The target was the KH domain of polyribonucleotide nucleotidyltransferase from Acholeplasma laidlawii, a small fold of a kind well known for binding RNA. The site comprised two helices, the glycine-rich loop between them and the edge of a neighbouring strand. It offered several isoleucines, exposed backbone groups and side chains of both charges.

Target sequence: PKVKMIRINPDKIRDVIGAGGKIITQIIEDHNNVKIDIEQDGRVFIMHTDSAWLNKTAAYIESLVREA

The binder was a 94-residue minibinder that met this site with its first and fourth helices.

Starting sequence: SAAELLDLLKDVGKLMLKIVNEEPDADKVAARIADLMERNGLPDLSRQFLNAVERAKAFGEPADTPLDILDIAAKVADRHLQEARRRDAEARNQ

The predicted pose of the binder on its target:
Amino acid sequence: PKVKMIRINPDKIRDVIGAGGKIITQIIEDHNNVKIDIEQDGRVFIMHTDSAWLNKTAAYIESLVREA
Amino acid sequence: SAAELLDLLKDVGKLMLKIVNEEPDADKVAARIADLMERNGLPDLSRQFLNAVERAKAFGEPADTPLDILDIAAKVADRHLQEARRRDAEARNQ
């Protein structure tokens, strides 16, 4: 597996997760079951065997928190 | 209120993701999520969630992986939140 890390504002973590995990679950489903691990300090680790999915996921999350 | 439930469910969702990332056994994930829901004052949601897991298994729907369990939990929580929003809207219109 390959790993990509991005940083987001910790205050926006809840917006990436969504109520009951609704948003994060949809992200995982839409991005070929990427694994996403979010630390309290805003580090988001994205893991997948295919780097194309890593890059797509990172771009989506960055766009999501920018608009939130 | 639905607004308070929304905030609580965002916090619960974060903790559910941690469970899913830590625990490889889907049955253990389901048990831990149900316990998390109960500890956060959501016993009705916990019961609805466990019932949904049982129904998925009975009907051959995906319930074999931690991600399958997370998906079930998210859908049940969304339904729970939507019902709370409907109750708030009904109270406002009476």

Computation, not experiment, supplied every structure and every verdict on whether a mutation strengthened binding, weakened it or left it alone. Each mutant was made from, and compared with, the best design so far, called the baseline.

The first mutant carried Asn21Tyr in helix 1. The binder's asparagine lay against target Lys35 and hydrogen-bonded to the backbone of target Ile36. Predicted affinity was much lower. The mutant could not be placed reliably on the target, so its contacts were unknown. A short amide is well suited to pairing with a strand edge, and the much longer tyrosine probably could not reproduce that geometry.

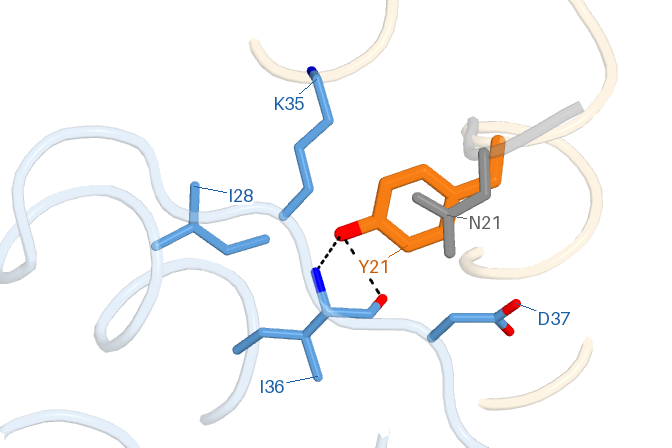
Asn21Tyr near target Lys35, Ile36 and Asp37, with the old side chain in gray, the new one in orange and target residues in blue. The close-ups each come from a single predicted structure, whose polar contacts are dashed; the text goes by what most predictions agree on, which may be fewer bonds.

Asp7Ser and Leu9Phe were made together in helix 1. Asp7 formed a salt bridge and a backbone hydrogen bond with target Arg14, while Leu9 touched target Ala19 and shared a backbone-to-backbone hydrogen bond with target Gly20. The pair lowered predicted affinity sharply and left no trustworthy model of the complex. The lost charge, the larger ring beside the loop or both could have been responsible.

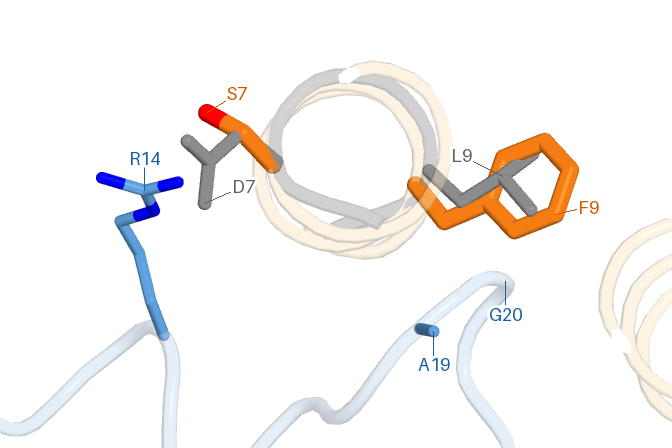
Asp7Ser and Leu9Phe, overlaid on the baseline pose, with target Arg14, Ala19 and Gly20.

In helix 4, Ala74Leu replaced a methyl group that only grazed target Gly20, Gly21, Lys22 and Thr25. Predicted affinity fell far below the baseline, and no convincing binding arrangement emerged. Glycines let a helix approach closely, so the alanine's light contacts probably marked a narrow gap with no room for leucine.

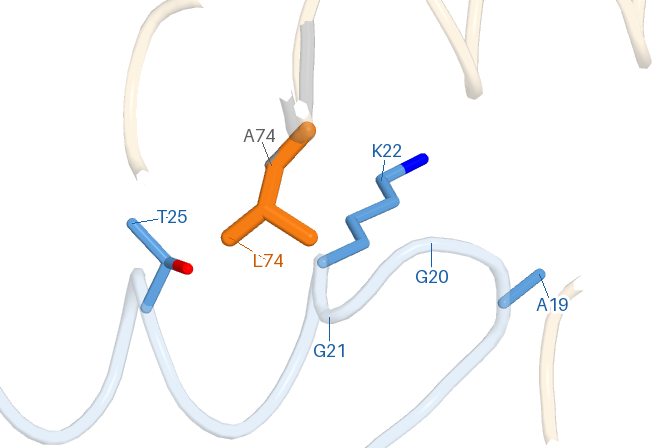
Ala74Leu, overlaid on the baseline pose, with target Gly20, Gly21, Lys22 and Thr25.

Asp78Tyr altered the next turn of helix 4, where the aspartate rested against target Lys22 and formed a salt bridge with it. The result was a much lower predicted affinity, with the binder's placement uncertain. A neutral ring cannot supply an ion pair, which was the likely loss.

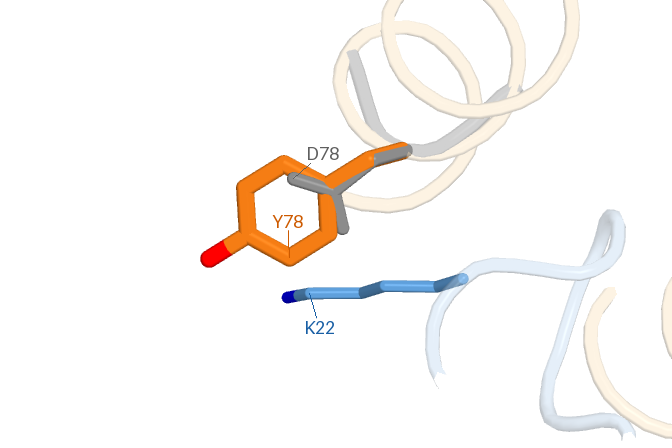
Asp78Tyr, superimposed on the baseline pose, beside target Lys22.

Lys10Met changed a helix 1 residue that touched target Arg14, Gly18 and Ala19 and formed a salt bridge with target Asp15. Predicted affinity was essentially unchanged, and the baseline was kept. Methionine preserved the packing without the salt bridge. Binder Asp7 and Asp11 each lost an interaction with target Arg14, and binder Lys14 left target Ile17. These contacts apparently mattered little, or their loss was offset by removing a positive charge beside the arginine.

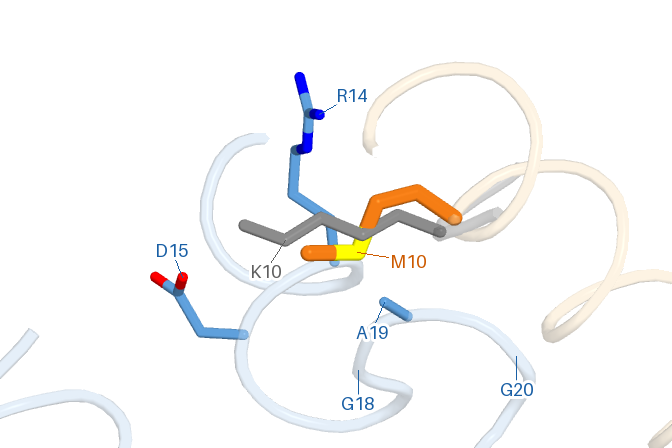
Lys10Met among target Arg14, Asp15, Gly18 and Ala19.

The next mutant combined Leu17Ala and Asn21His in helix 1. Leu17 sat against target Ile24 and Ile38, and Asn21 held the target strand at Lys35 and Ile36. Predicted affinity dropped steeply, and the complex could not be modelled with confidence. Alanine presumably gave up hydrophobic contact, and histidine may have fitted the strand poorly, but the two effects could not be separated.

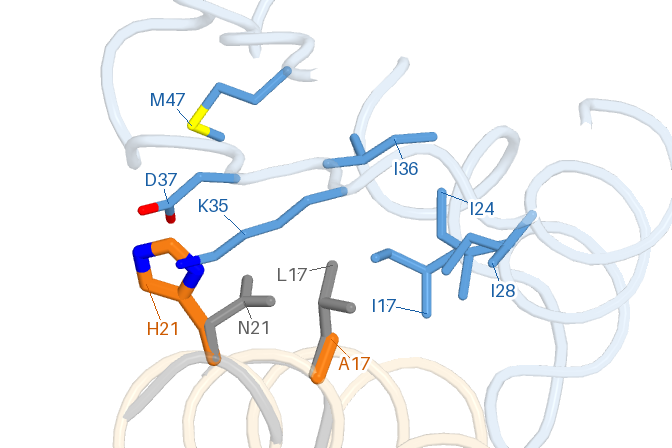
Leu17Ala and Asn21His, overlaid on the baseline pose, with target Ile24, Lys35 and Ile36.

Lys18Val was paired with Asn21Thr. The binder's lysine only brushed target Ile38 and Glu39, whereas the asparagine bonded to the backbone of target Ile36. This mutant had a far lower predicted affinity and no dependable placement. Threonine may have been too short to reach the strand. All three mutants lacking Asn21 had fared badly, although only Asn21Tyr tested that position alone.

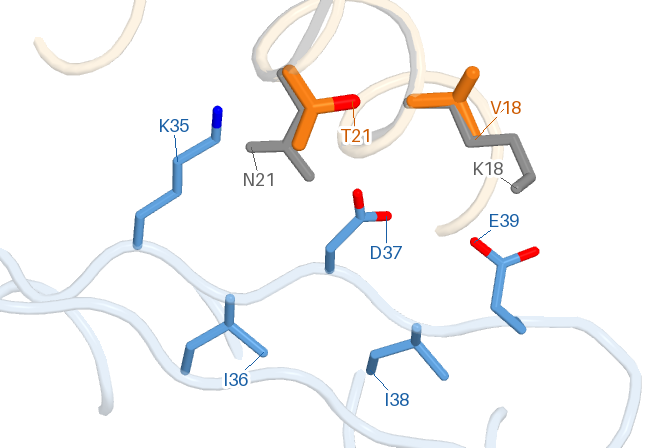
Lys18Val and Asn21Thr, superimposed on the baseline pose, along target Lys35 to Glu39.

Asp71Arg reversed a charge in helix 4, where the aspartate touched target Thr25 and lay close to the similarly charged target Glu29. Predicted affinity was higher, and this mutant became the baseline. The arginine lay against Glu29 and formed a salt bridge with it. The likely explanation was that a repulsion had been exchanged for an attraction.

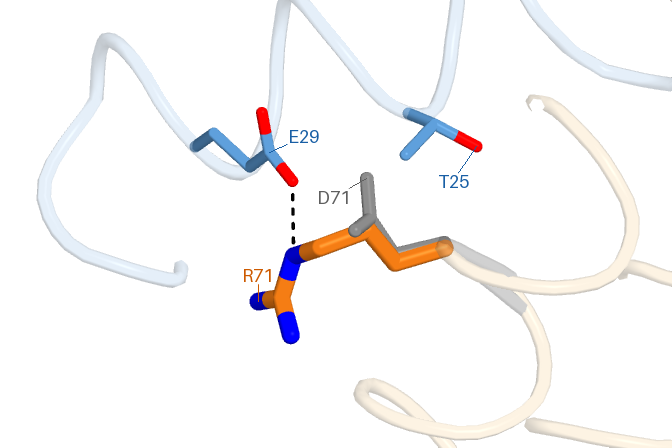
Asp71Arg beside target Thr25 and Glu29.

Lys14Asn and Arg71Asn were then introduced together. Binder Lys14 touched target Ile17, and Arg71 was paired with target Glu29. Predicted affinity was much lower. Asn14 still reached Ile17, while Asn71 touched target Thr25 and hydrogen-bonded to Glu29. Elsewhere, binder Leu6 and Lys18 gained contacts, but Asn21 lost the packing and hydrogen bond it had made with target Asp37 in the baseline. Giving up the salt bridge may have contributed, though neither mutation could be blamed alone.

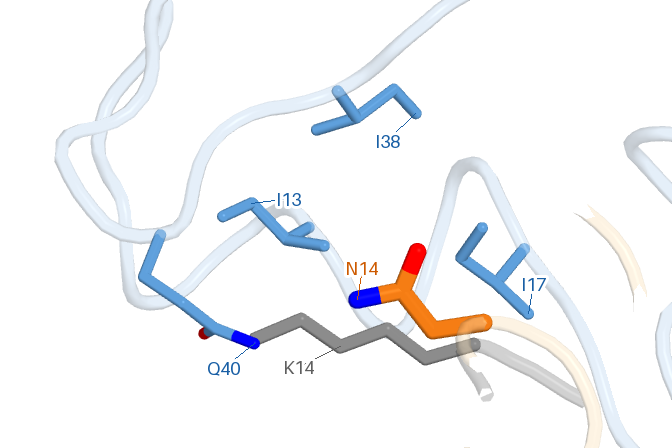
Lys14Asn with target Ile13, Ile17, Ile38 and Gln40.

Asp78Trp replaced the binder's salt-bridge partner for target Lys22. A large fall in predicted affinity followed. Tryptophan still lay against the lysine, and binder Leu6 gained contact with target Ala19, but Asn21 again parted from target Asp37. Together with the tyrosine result, this suggested that aromatic packing was no substitute for a negative charge at position 78.

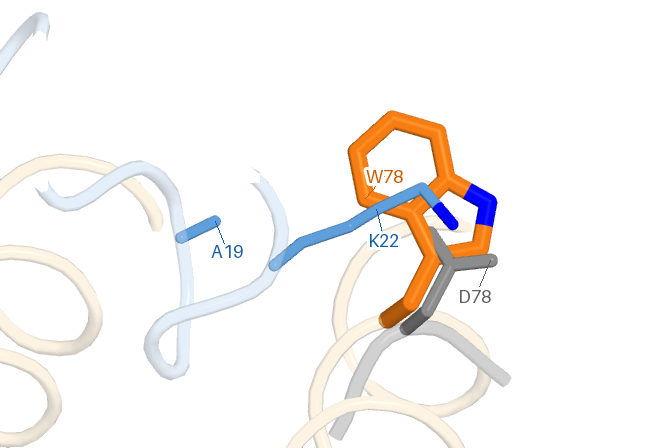
Asp78Trp with target Ala19 and Lys22.

Lys10Val shortened the side chain that lay across target Arg14, Gly18 and Ala19 and paired with target Asp15. Predicted affinity was much higher, and Val10 joined Arg71 in the baseline. Valine packed only against Arg14. Binder Asn21 gained a backbone hydrogen bond to target Lys35 but stopped packing against target Asp37, and binder Asp11 lost its salt bridge to Arg14. Charge removal alone seemed insufficient, since methionine had made no difference in the earlier baseline. A compact, branched residue may have let helix 1 settle better.

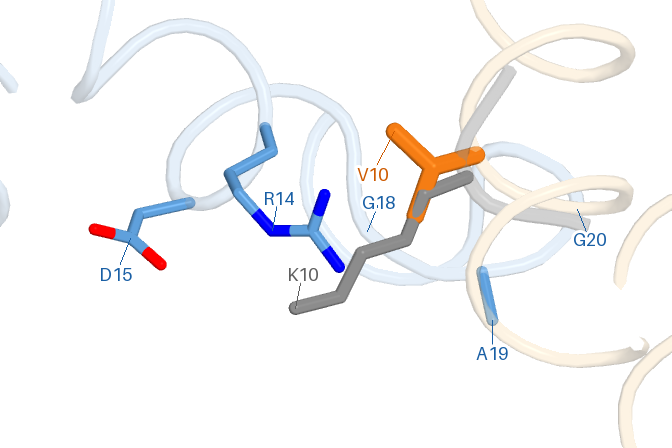
Lys10Val among target Arg14, Asp15, Gly18 and Ala19.

Leu17Tyr put an aromatic ring where the binder's leucine met target Ile24 and Ile38. It left predicted affinity far lower. Tyrosine touched target Ile24, Ile28 and Ile36 and hydrogen-bonded to the Ile36 backbone, while binder Asn21 lost its own bond to that backbone and its contacts with target Lys35. The tyrosine appeared to displace the asparagine, illustrating how a residue can gain contacts at the expense of a more valuable neighbour.

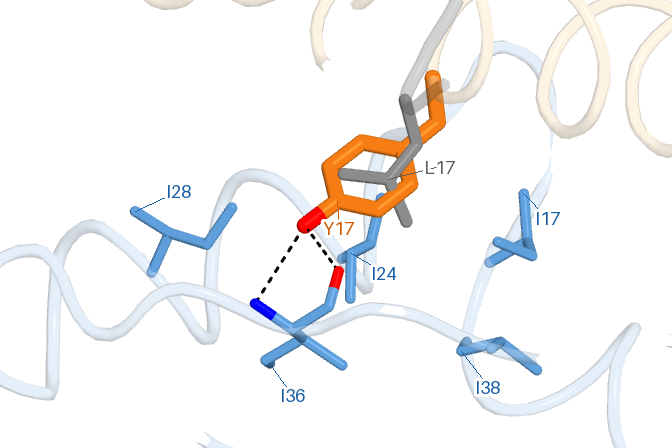
Leu17Tyr among target Ile24, Ile28, Ile36 and Ile38.

Ala74Ser added a hydroxyl to the residue skimming target Gly20, Gly21, Lys22 and Thr25. Predicted affinity held steady, and alanine was retained. Serine made the same faint contacts. Set beside the leucine result, this suggested that size mattered more than polarity here.

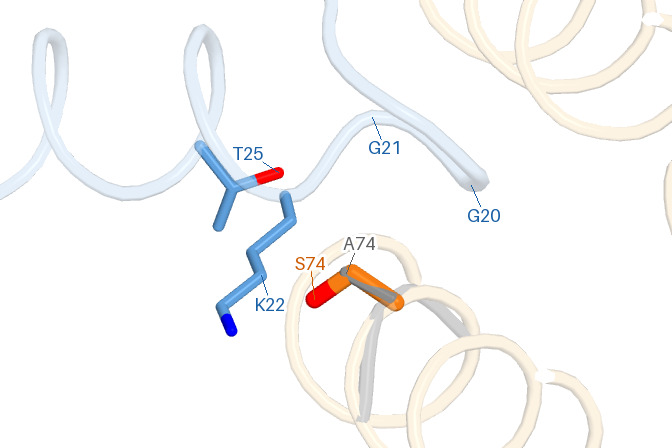
Ala74Ser facing target Gly20, Gly21, Lys22 and Thr25.

Leu6Glu and Lys14Tyr came together in helix 1. Leu6 made only glancing contact with target Arg14 and Ala19, and binder Lys14 rested on target Ile17. The mutant had a higher predicted affinity, and both mutations were carried forward. Glu6 hardly reached Ala19, but Tyr14 lay against target Ile13, Ile17, Ile38 and Gln40 and hydrogen-bonded to the Ile38 backbone. Binder Arg71 and Ala74 settled against target Thr25, while Arg71 stopped packing against target Glu29 and Asn21 lost its bond to target Asp37. A ring that covered isoleucines and offered a hydroxyl to the strand was the more plausible cause, although it was not tested alone.

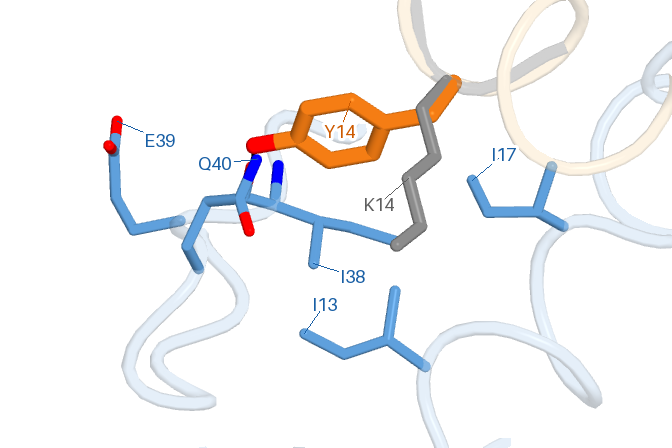
Lys14Tyr with target Ile13, Ile17, Ile38 and Gln40.

Arg71Tyr replaced an arginine that now touched target Thr25 and hydrogen-bonded to target Asn33. There was little change in predicted affinity, so arginine stayed. Tyrosine kept both interactions and also leaned on target Glu29. A positive charge thus seemed dispensable in this baseline, and the earlier gain may have owed much to removing the aspartate.

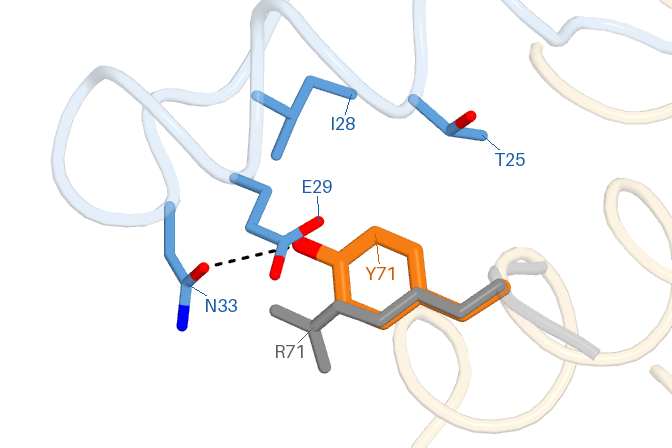
Arg71Tyr near target Thr25, Glu29 and Asn33.

Val10Thr in helix 1 was combined with Leu70Phe in helix 4. In this baseline the valine touched target Arg14 and Ala19, and the leucine touched target Thr25. Predicted affinity remained about the same, and neither mutation was adopted. Thr10 met target Arg14 and Gly18, while Phe70 spread over target Gly21, Ile24 and Thr25. Binder Leu17 gained contact with target Ile38, and Arg71 left Thr25. Threonine's resemblance to valine fitted a preference for a small branched residue, though the two mutations might have offset each other.

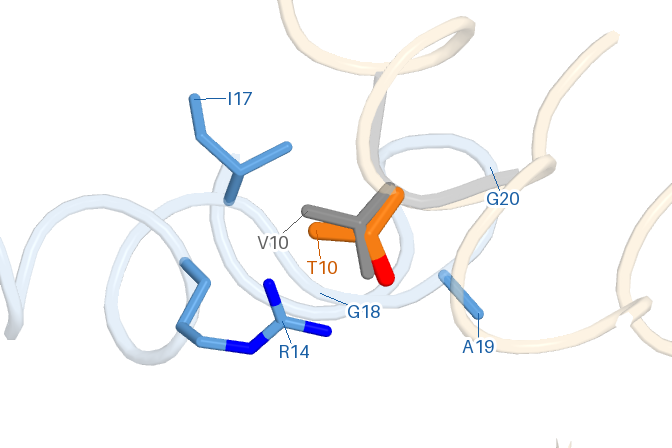
Val10Thr with target Arg14, Gly18 and Ala19.

Asp7Arg reversed the charge of a binder residue that formed a salt bridge with target Arg14. Predicted affinity scarcely moved, and the baseline stood. The new arginine made no lasting contact with the target. The salt bridge was probably worth little, as is common for ion pairs exposed to water.

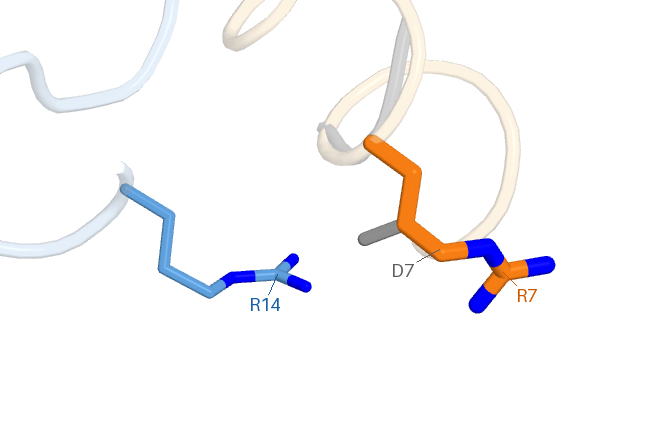
Asp7Arg beside target Arg14.

Leu9Gln changed the residue that touched target Ala19 and bonded through its backbone to target Gly20. Predicted affinity was comparable to that of the baseline, which kept its leucine. Glutamine preserved both interactions, and added packing against Gly20 and another hydrogen bond to its backbone. The extra bond may only have repaid the cost of taking an amide out of water.

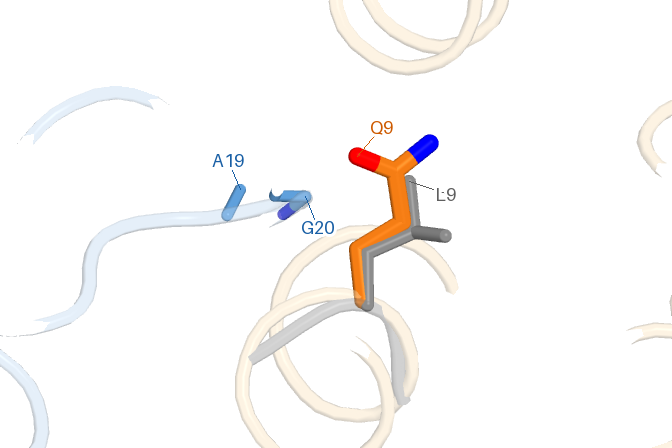
Leu9Gln against target Ala19 and Gly20.

The best design overall carried Leu6Glu, Lys10Val, Lys14Tyr and Asp71Arg. Its predicted affinity was much higher than that of the starting design, and its interface was modelled with confidence.

Final sequence: SAAELEDLLVDVGYLMLKIVNEEPDADKVAARIADLMERNGLPDLSRQFLNAVERAKAFGEPADTPLDILRIAAKVADRHLQEARRRDAEARNQ

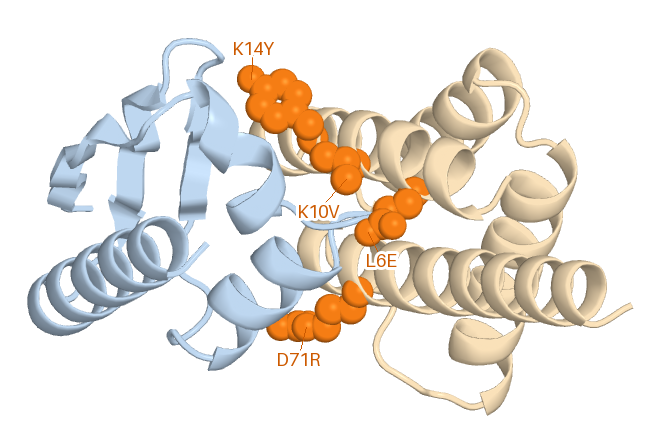
The whole final complex, with the target in pale blue, the binder in pale orange and side chains that differ from the start as orange spheres.

Against this target, the predictions favored a first helix that covered the isoleucines and hydrogen-bonded to the strand edge. On the binder, this meant a small branched residue at position 10, tyrosine at 14 (tested only alongside Glu6), leucine at 17 and asparagine at 21. In the final model, binder Lys18 also paired with target Asp37 and Glu39. On the fourth helix, the predictions favored arginine or tyrosine at 71, alanine or serine at 74, and aspartate at 78 opposite target Lys22. Binder positions 7 and 9 were more forgiving, accepting arginine and glutamine respectively, though not serine and phenylalanine together.

The changes to avoid, by the same predictions, were an acidic residue facing target Glu29, bulk at position 74 beside the glycine-rich loop, an aromatic ring in place of Asp78, and any mutation that replaced Asn21 or pushed it off the target's strand.